The target is septation protein SpoVG from a Spirochaetota bacterium: MHDIITEVRVFPKENLGKTLGFANITILDKFVVKNLRIVQGDKGIFIGMPSNKRKNGDFIDLFFPITQDARDLITNAILEKYKEISNDPSAVSS

The starting antibody Fv, numbered sequentially along each chain, was: VH: EVQLVESGGGLVQPGGSLRLSCAASGFSIDFQLMHWVRQAPGKGLEWVASILLKKDKIYYADSVKGRFTISADTSKNTAYLQMNSLRAEDTAVYYCARESYLDSRSGRSVMAYWGQGTLVTVSS VL: DIQMTQSPSSLSASVGDRVTITCRASQSISNYLAWYQQKPGKAPKLLIYSADKLLSGVPSRFSGSRSGTDFTLTISSLQPEDFATYYCQQSYSYPYTFGQGTKVEIK

Predicted starting complex, target first:
Amino acid sequence: MHDIITEVRVFPKENLGKTLGFANITILDKFVVKNLRIVQGDKGIFIGMPSNKRKNGDFIDLFFPITQDARDLITNAILEKYKEISNDPSAVSS
Amino acid sequence: EVQLVESGGGLVQPGGSLRLSCAASGFSIDFQLMHWVRQAPGKGLEWVASILLKKDKIYYADSVKGRFTISADTSKNTAYLQMNSLRAEDTAVYYCARESYLDSRSGRSVMAYWGQGTLVTVSS
Amino acid sequence: DIQMTQSPSSLSASVGDRVTITCRASQSISNYLAWYQQKPGKAPKLLIYSADKLLSGVPSRFSGSRSGTDFTLTISSLQPEDFATYYCQQSYSYPYTFGQGTKVEIK
Repeated sequence: MHDIITEVRVFPKENLGKTLGFANITILDKFVVKNLRIVQGDKGIFIGMPSNKRKNGDFIDLFFPITQDARDLITNAILEKYKEISNDPSAVSS
Repeated sequence: EVQLVESGGGLVQPGGSLRLSCAASGFSIDFQLMHWVRQAPGKGLEWVASILLKKDKIYYADSVKGRFTISADTSKNTAYLQMNSLRAEDTAVYYCARESYLDSRSGRSVMAYWGQGTLVTVSS
Repeated sequence: DIQMTQSPSSLSASVGDRVTITCRASQSISNYLAWYQQKPGKAPKLLIYSADKLLSGVPSRFSGSRSGTDFTLTISSLQPEDFATYYCQQSYSYPYTFGQGTKVEIK
């Protein structure tokens, strides 16, 4: 097993400010996590985790990596697919 | 696994040139801010240059402006530092580093990944 | 340019001691402050980012704090493997700048 992320779908969006699009990932062909955000920061692109807004205005992540290796795994899988779609809009999954 | 491997260091005379390479693996350099940071023998760390390819942004320290050129080749996933008109004070270990966002909330980033460095010695 | 003034430049301490290293920015840098550990012949290793956030995998004896433009790295109980030089670094604005370093020696 070289990669626990077994499918990535990317949905590019325009006119959402710093949000470039959304992604869904499939883990081990068994679990889907939806609504990851592809965000353009001033110093690069990062992936926003699915979250809820609390009544005090704060956000809480519903799914998140607890190690940097896991964060990089998710980020790299999504950005690889994002790059493919930007070059070829017919690409659907990785 | 994210890895950065520098190469191209060596001994060069004052006024000479060298090109350093930083081969990246485990991520695409297209989307991430890349840096060169140097450390003279027995001295502290000094930021040298940065490149963010996706936004065509390049930055240099004043001490190297006009002499050094940072670039990157996406097909080789490699960043470069072309060093011209080298001076004795450019003698240092040169590190490449990737700046990363380490959480999804703060919008803050940091040089989280570093290579092992390559030594440049400028001496007669 | 933002100057980072780090103190002390060196210290000696015993295993188990509480060690405090400070870093002062010449102007406000918000929480754009990182702490690195560097051992001889090795690249710097990130310990703390955003002034007080511990990198995953770094021992919990390391902590960071901020009061205005003053930043502190604390090692709550010094271990033999903590012999190293420590650097603060600001990333608020270019040029990025580092403190001059603090060498920690274990007695």

All structures and outcomes here were computed rather than measured, so real binding may differ.

The first variant was heavy-chain Y101S. The tyrosine lay against target G41, K43, G44 and F46 and hydrogen-bonded to the backbone of D42 and K43. With serine, predicted binding deteriorated sharply, and no reliable bound structure emerged. Serine was probably too small to cover that surface or reach the backbone. The starting design remained the parent sequence.

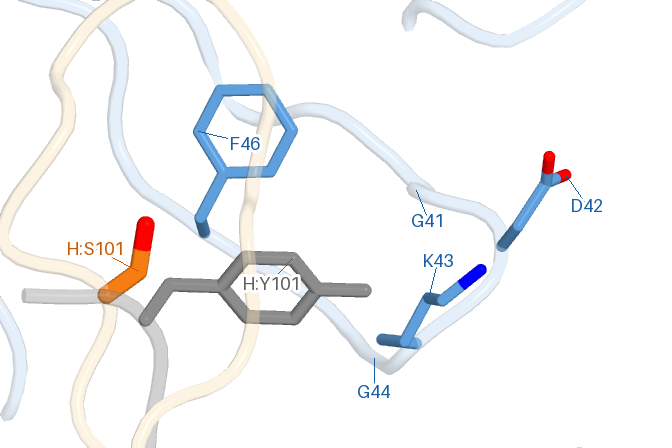
Heavy-chain Y101S, with the old side chain gray, the new one orange, and target G41, D42, K43, G44 and F46 blue. These views use one predicted model apiece and draw its polar contacts as dashes; the discussion ignores those that don't recur across predictions.

Next came heavy-chain F27G, D103F and R105T. F27 and D103 only grazed target N76 and R71, respectively, while R105 rested on target F59 and formed a salt bridge with D61, close to the like-charged R37. The binding outlook was likely very negative, and the variant was dropped. The model could not place it with confidence. Losing the salt bridge was a plausible cause, though the three changes could not be separated.

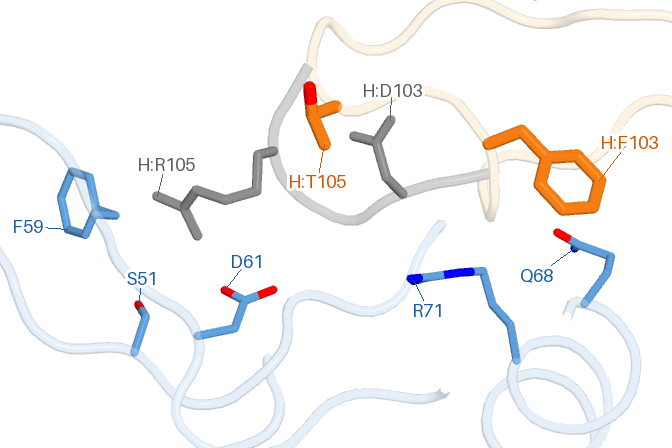
Heavy-chain R105T and D103F laid onto the parent's pose, with target S51, F59, D61, Q68 and R71.

Heavy-chain S28V replaced a CDR-H1 serine that just brushed target K83. The model suggested higher affinity, and this became the parent sequence. Valine settled against target L79 and K83, and the backbone of heavy-chain T74 gained a hydrogen bond to K83. A small hydrophobic group probably suited the leucine and the lysine's hydrocarbon stem on this helix.

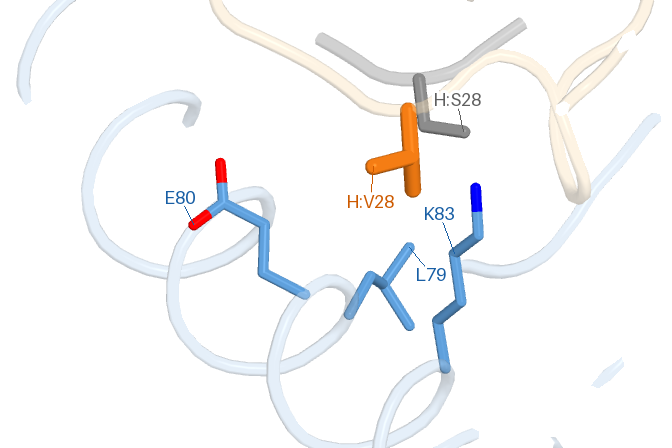
Heavy-chain S28V beside target L79, E80 and K83.

Heavy-chain R105P and R108I were tried together in CDR-H3. R105 contacted target S51, F59 and D61, whereas R108 had no consistent partner. Binding probably deteriorated greatly, according to the prediction, and neither change was kept. No dependable complex was available to inspect, but proline would remove arginine's polar contacts and could distort the loop.

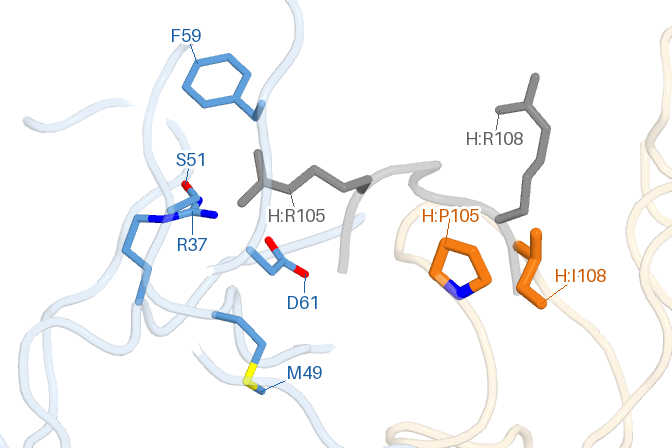
Heavy-chain R105P and R108I laid onto the parent's pose, with target R37, M49, S51, F59 and D61.

Another variant combined heavy-chain L52G with light-chain S56G and Y96K. L52 leaned on target K43, Y96 hydrogen-bonded to it, and S56 skimmed target I66, T67 and Q68. The computed outlook was strongly negative, so the parent sequence stood. The binding geometry was uncertain, but removing two partners of K43 while adding a positive charge nearby could have been costly.

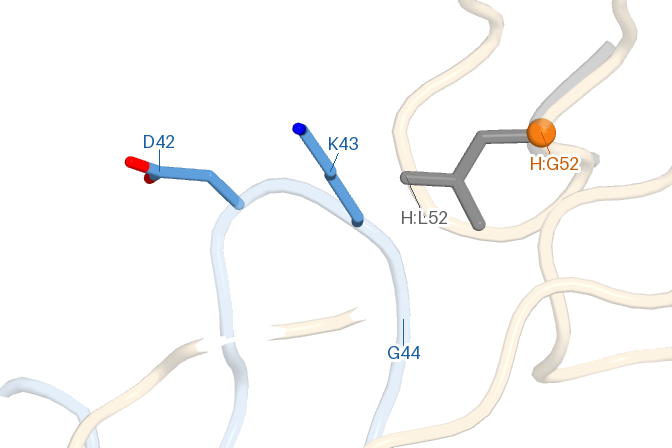
Heavy-chain L52G near target D42, K43 and G44.

Heavy-chain F27Y, Y101F and L102V followed. F27 lightly touched target N76, Y101 held the target's K43 loop, and L102 touched target Q68 while its backbone hydrogen-bonded to R71. The model put affinity far lower, and the set was discarded. It offered no convincing bound arrangement. Phenylalanine lacks the hydroxyl that tyrosine uses for hydrogen bonding, although either accompanying change could also have mattered.

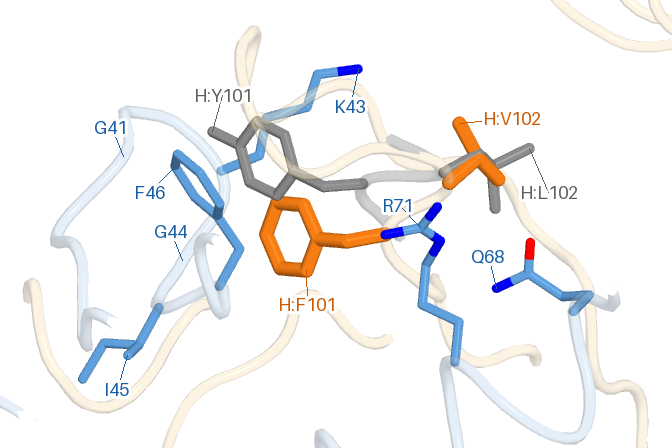
Heavy-chain Y101F and L102V with target G41, K43, G44, I45, F46, Q68 and R71.

Heavy-chain F31M, L52D and D103E altered all three heavy-chain CDRs. F31 nestled among target I45, L79, Y82 and K83, with a backbone hydrogen bond to I45. L52 touched target K43, and D103 only just reached R71. Binding was expected to deteriorate badly, and the parent sequence was retained. Without a trustworthy structure the cause stayed open, but flexible methionine may have filled the aromatic ring's site poorly.

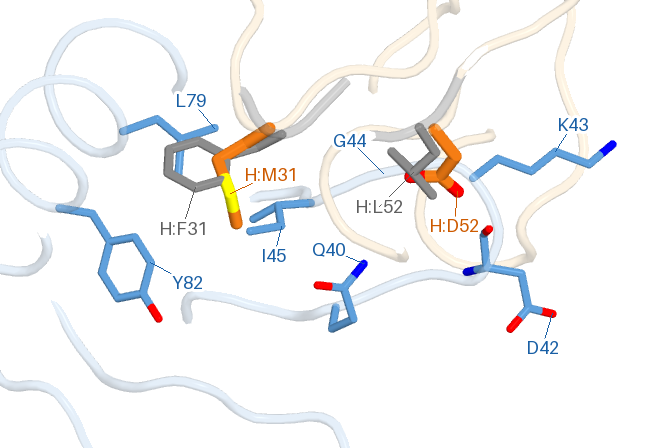
Heavy-chain F31M and L52D laid onto the parent's pose, with target residues including K43, I45, L79 and Y82.

Heavy-chain A112L enlarged a CDR-H3 residue that had no lasting target contact. The predicted binding outlook was neutral, and the change was not adopted. Leucine reached target Q68, but heavy-chain L102 lost its contact there, so one interaction may simply have replaced another.

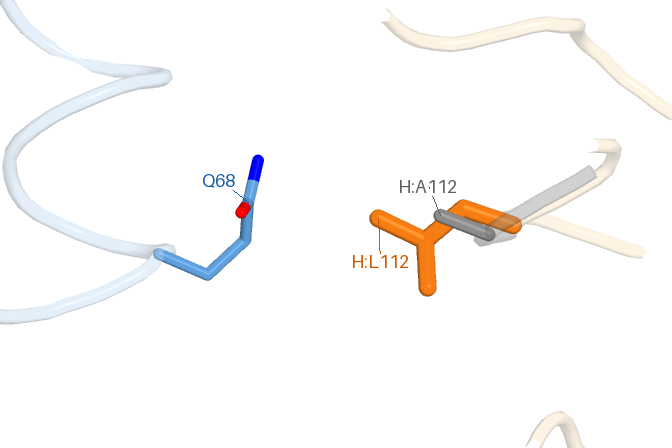
Heavy-chain A112L beside target Q68.

Heavy-chain D30E and K54N came as a pair. D30, in CDR-H1, lay against target K83 in a salt bridge, and K54, in CDR-H2, grazed target Q40. The model suggested higher affinity, and both changes entered the parent sequence. E30 kept the salt bridge, N54 hydrogen-bonded to Q40, and heavy-chain L52 picked up target G44. Heavy-chain G26 lost its bond to target N76, and heavy-chain V28 and T74 let go of K83. The amide pairing with Q40 may have helped offset those losses, but neither change was tested alone.

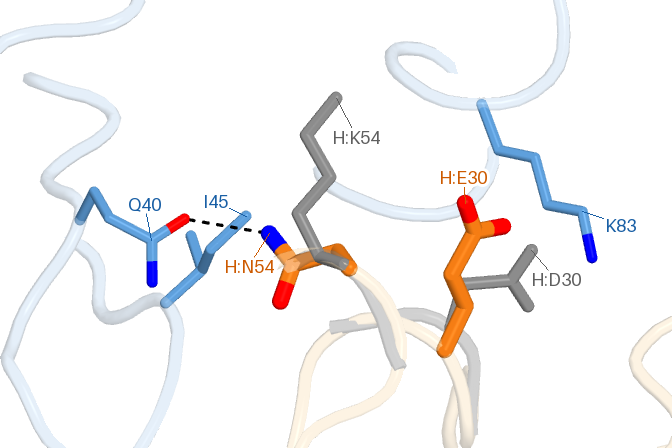
Heavy-chain D30E and K54N with target Q40, I45 and K83.

Heavy-chain L33I and R98V replaced a leucine resting on target K43 and an arginine salt-bridged to target D72. Predicted binding fell steeply, and the pair was rejected. Isoleucine still touched K43, and heavy-chain T74 regained its bond to target K83, but valine made no stable contact. The missing charge partner for D72 was the likeliest explanation.

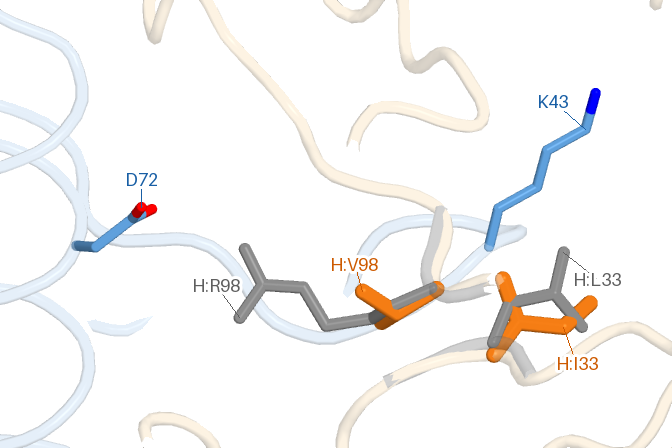
Heavy-chain L33I and R98V with target K43 and D72.

Heavy-chain A112L was then combined with light-chain Y32E and L55F. None of the old residues consistently touched the target. The modelled outlook was positive, making this the parent sequence. L112 sat against target Q68, F55 brushed it, and E32 just reached target K43. Heavy-chain L102 and Y113 lost their Q68 contacts, and heavy-chain E99 lost its K43 salt bridge. Since A112L had been neutral in an earlier background, the light-chain changes may have contributed, perhaps through extra negative charge near K43 or a closer fit around Q68.

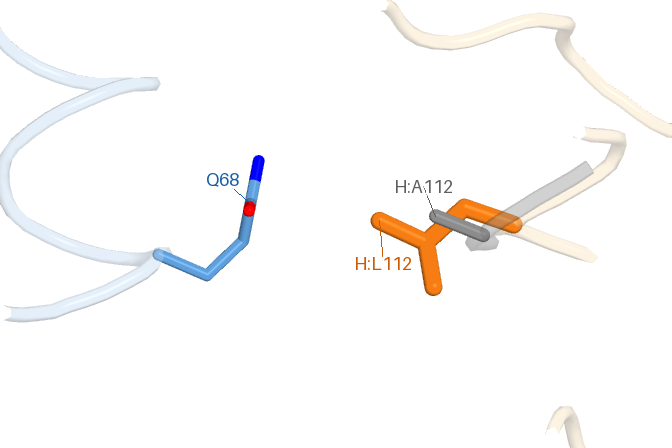
Heavy-chain A112L next to target Q68.

The next variant carried heavy-chain F31D, Y101I and Y113P. F31 occupied the site around target I45 and L79, Y101 held the K43 loop, and Y113 lay against target D72 and hydrogen-bonded to it. The model left affinity much lower, and nothing was carried forward. D31 kept its I45 contacts and formed a salt bridge with target K83, but lost L79 and Y82. I101 retained only target F46, and P113 had no regular partner. Although heavy-chain E99 recovered its salt bridge, the charge pairs apparently could not make up for the aromatic side chains.

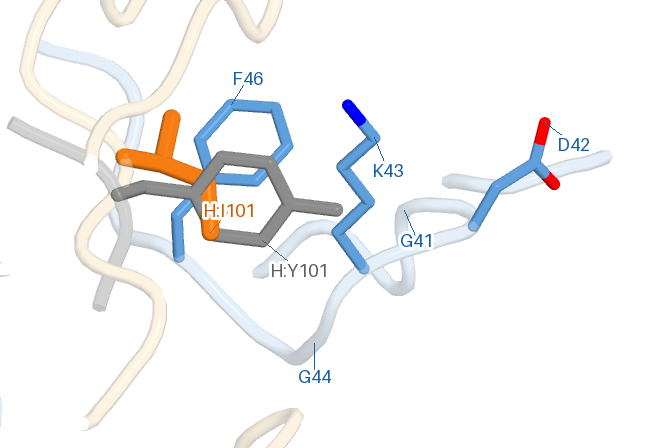
Heavy-chain Y101I with target G41, D42, K43, G44 and F46.

Heavy-chain L52G and N54H altered CDR-H2, where L52 covered target K43 and G44 and N54 hydrogen-bonded to Q40. Binding was predicted to deteriorate markedly, leaving the parent sequence in place. Glycine lost contact, and heavy-chain L33 lost a backbone hydrogen bond to K43. Yet histidine hydrogen-bonded with target Q40, D42 and G44 and lay against K43, G44 and I45, while heavy-chain K55 gained a salt bridge to D42. The contacts did not readily explain the drop, though glycine may have loosened the loop.

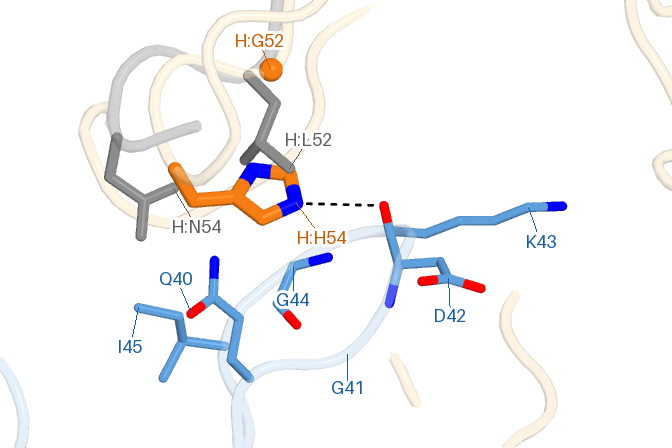
Heavy-chain L52G and N54H with target Q40 through I45.

Light-chain Y94T changed a CDR-L3 residue with no persistent target contact. The computed binding outlook was neutral, and the parent sequence was kept. Threonine also stayed out of contact, which probably explained the tolerance. Nearby, light-chain Y96 exchanged its hydrogen bond to target K43 for a packing contact.

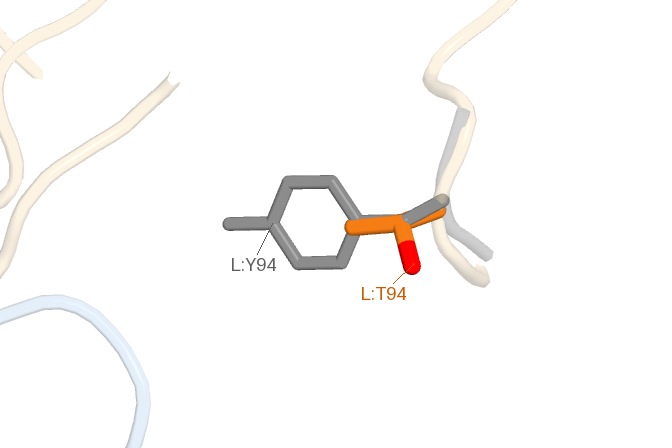
Light-chain Y94T, with no target residue close enough to draw.

Light-chain Y96R replaced the tyrosine hydrogen-bonded to target K43. The model suggested lower affinity, and the change was set aside. Arginine put a positive charge beside K43, which also lost its contacts with heavy-chain L52 and the backbone of light-chain S91. Repulsion was a likely reason, consistent with the earlier variant containing Y96K.

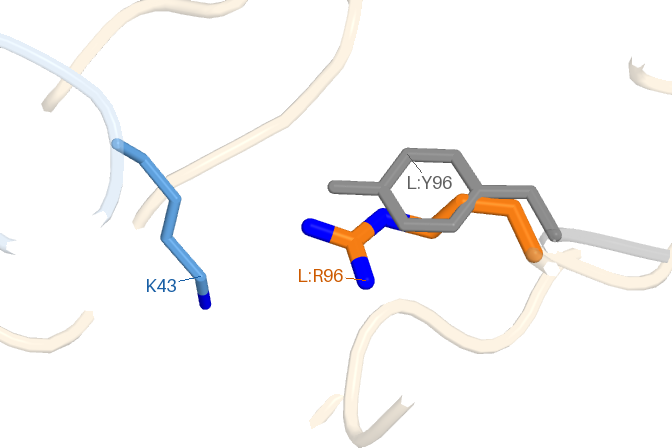
Light-chain Y96R beside target K43.

Heavy-chain L53A and S106R changed residues in CDR-H2 and CDR-H3 that had no regular target partners. Predicted binding improved, and both were kept. Neither new residue made a stable contact, and heavy-chain L52 lost its contact with target K43, so the contacts did not explain the gain.

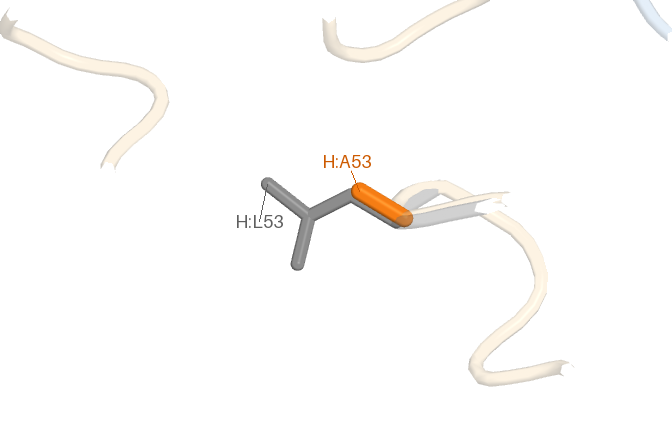
Heavy-chain L53A, with no target residue near enough to show.

That variant was the best overall, with predicted binding far better than the start. It carried heavy-chain S28V, D30E, L53A, K54N, S106R and A112L, plus light-chain Y32E and L55F: VH: EVQLVESGGGLVQPGGSLRLSCAASGFVIEFQLMHWVRQAPGKGLEWVASILANKDKIYYADSVKGRFTISADTSKNTAYLQMNSLRAEDTAVYYCARESYLDSRRGRSVMLYWGQGTLVTVSS VL: DIQMTQSPSSLSASVGDRVTITCRASQSISNELAWYQQKPGKAPKLLIYSADKLFSGVPSRFSGSRSGTDFTLTISSLQPEDFATYYCQQSYSYPYTFGQGTKVEIK

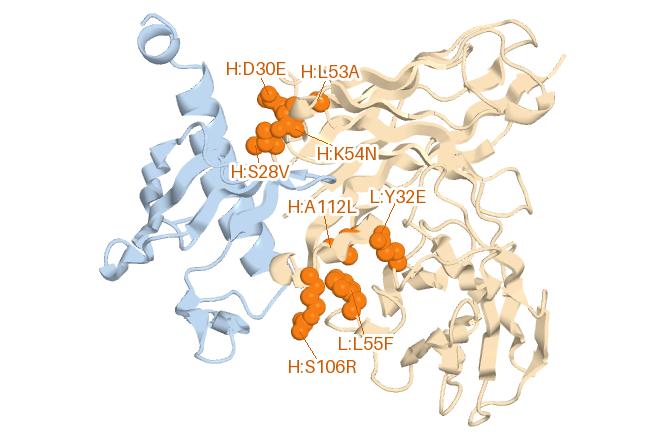
The final complex, with the target pale blue, the binder pale orange and the changed side chains as orange spheres.

The predictions favored surrounding target K43 with acidic groups and hydrogen-bond acceptors. In the final model, heavy-chain E99 and light-chain E32 both formed salt bridges with it, light-chain Y96 and the S91 backbone hydrogen-bonded to it, and heavy-chain Y101 held the adjoining backbone and F46. Around target L79 and Y82, they favored aromatic heavy-chain F31 and small hydrophobic V28, with E30 pairing with target K83. Heavy-chain R98 and Y113 served target D72, and heavy-chain R105 served F59 and D61. An amide at heavy-chain 54 facing target Q40, and hydrophobic groups at heavy-chain 112 and light-chain 55 facing Q68, were favored only as parts of combinations.

The clearest things to avoid were shrinking heavy-chain Y101 and putting a positive charge at light-chain 96, since single changes lowered predicted binding at both. Combined changes also argued against replacing heavy-chain F31, L52, R98, R105 or Y113, though their individual costs remained uncertain.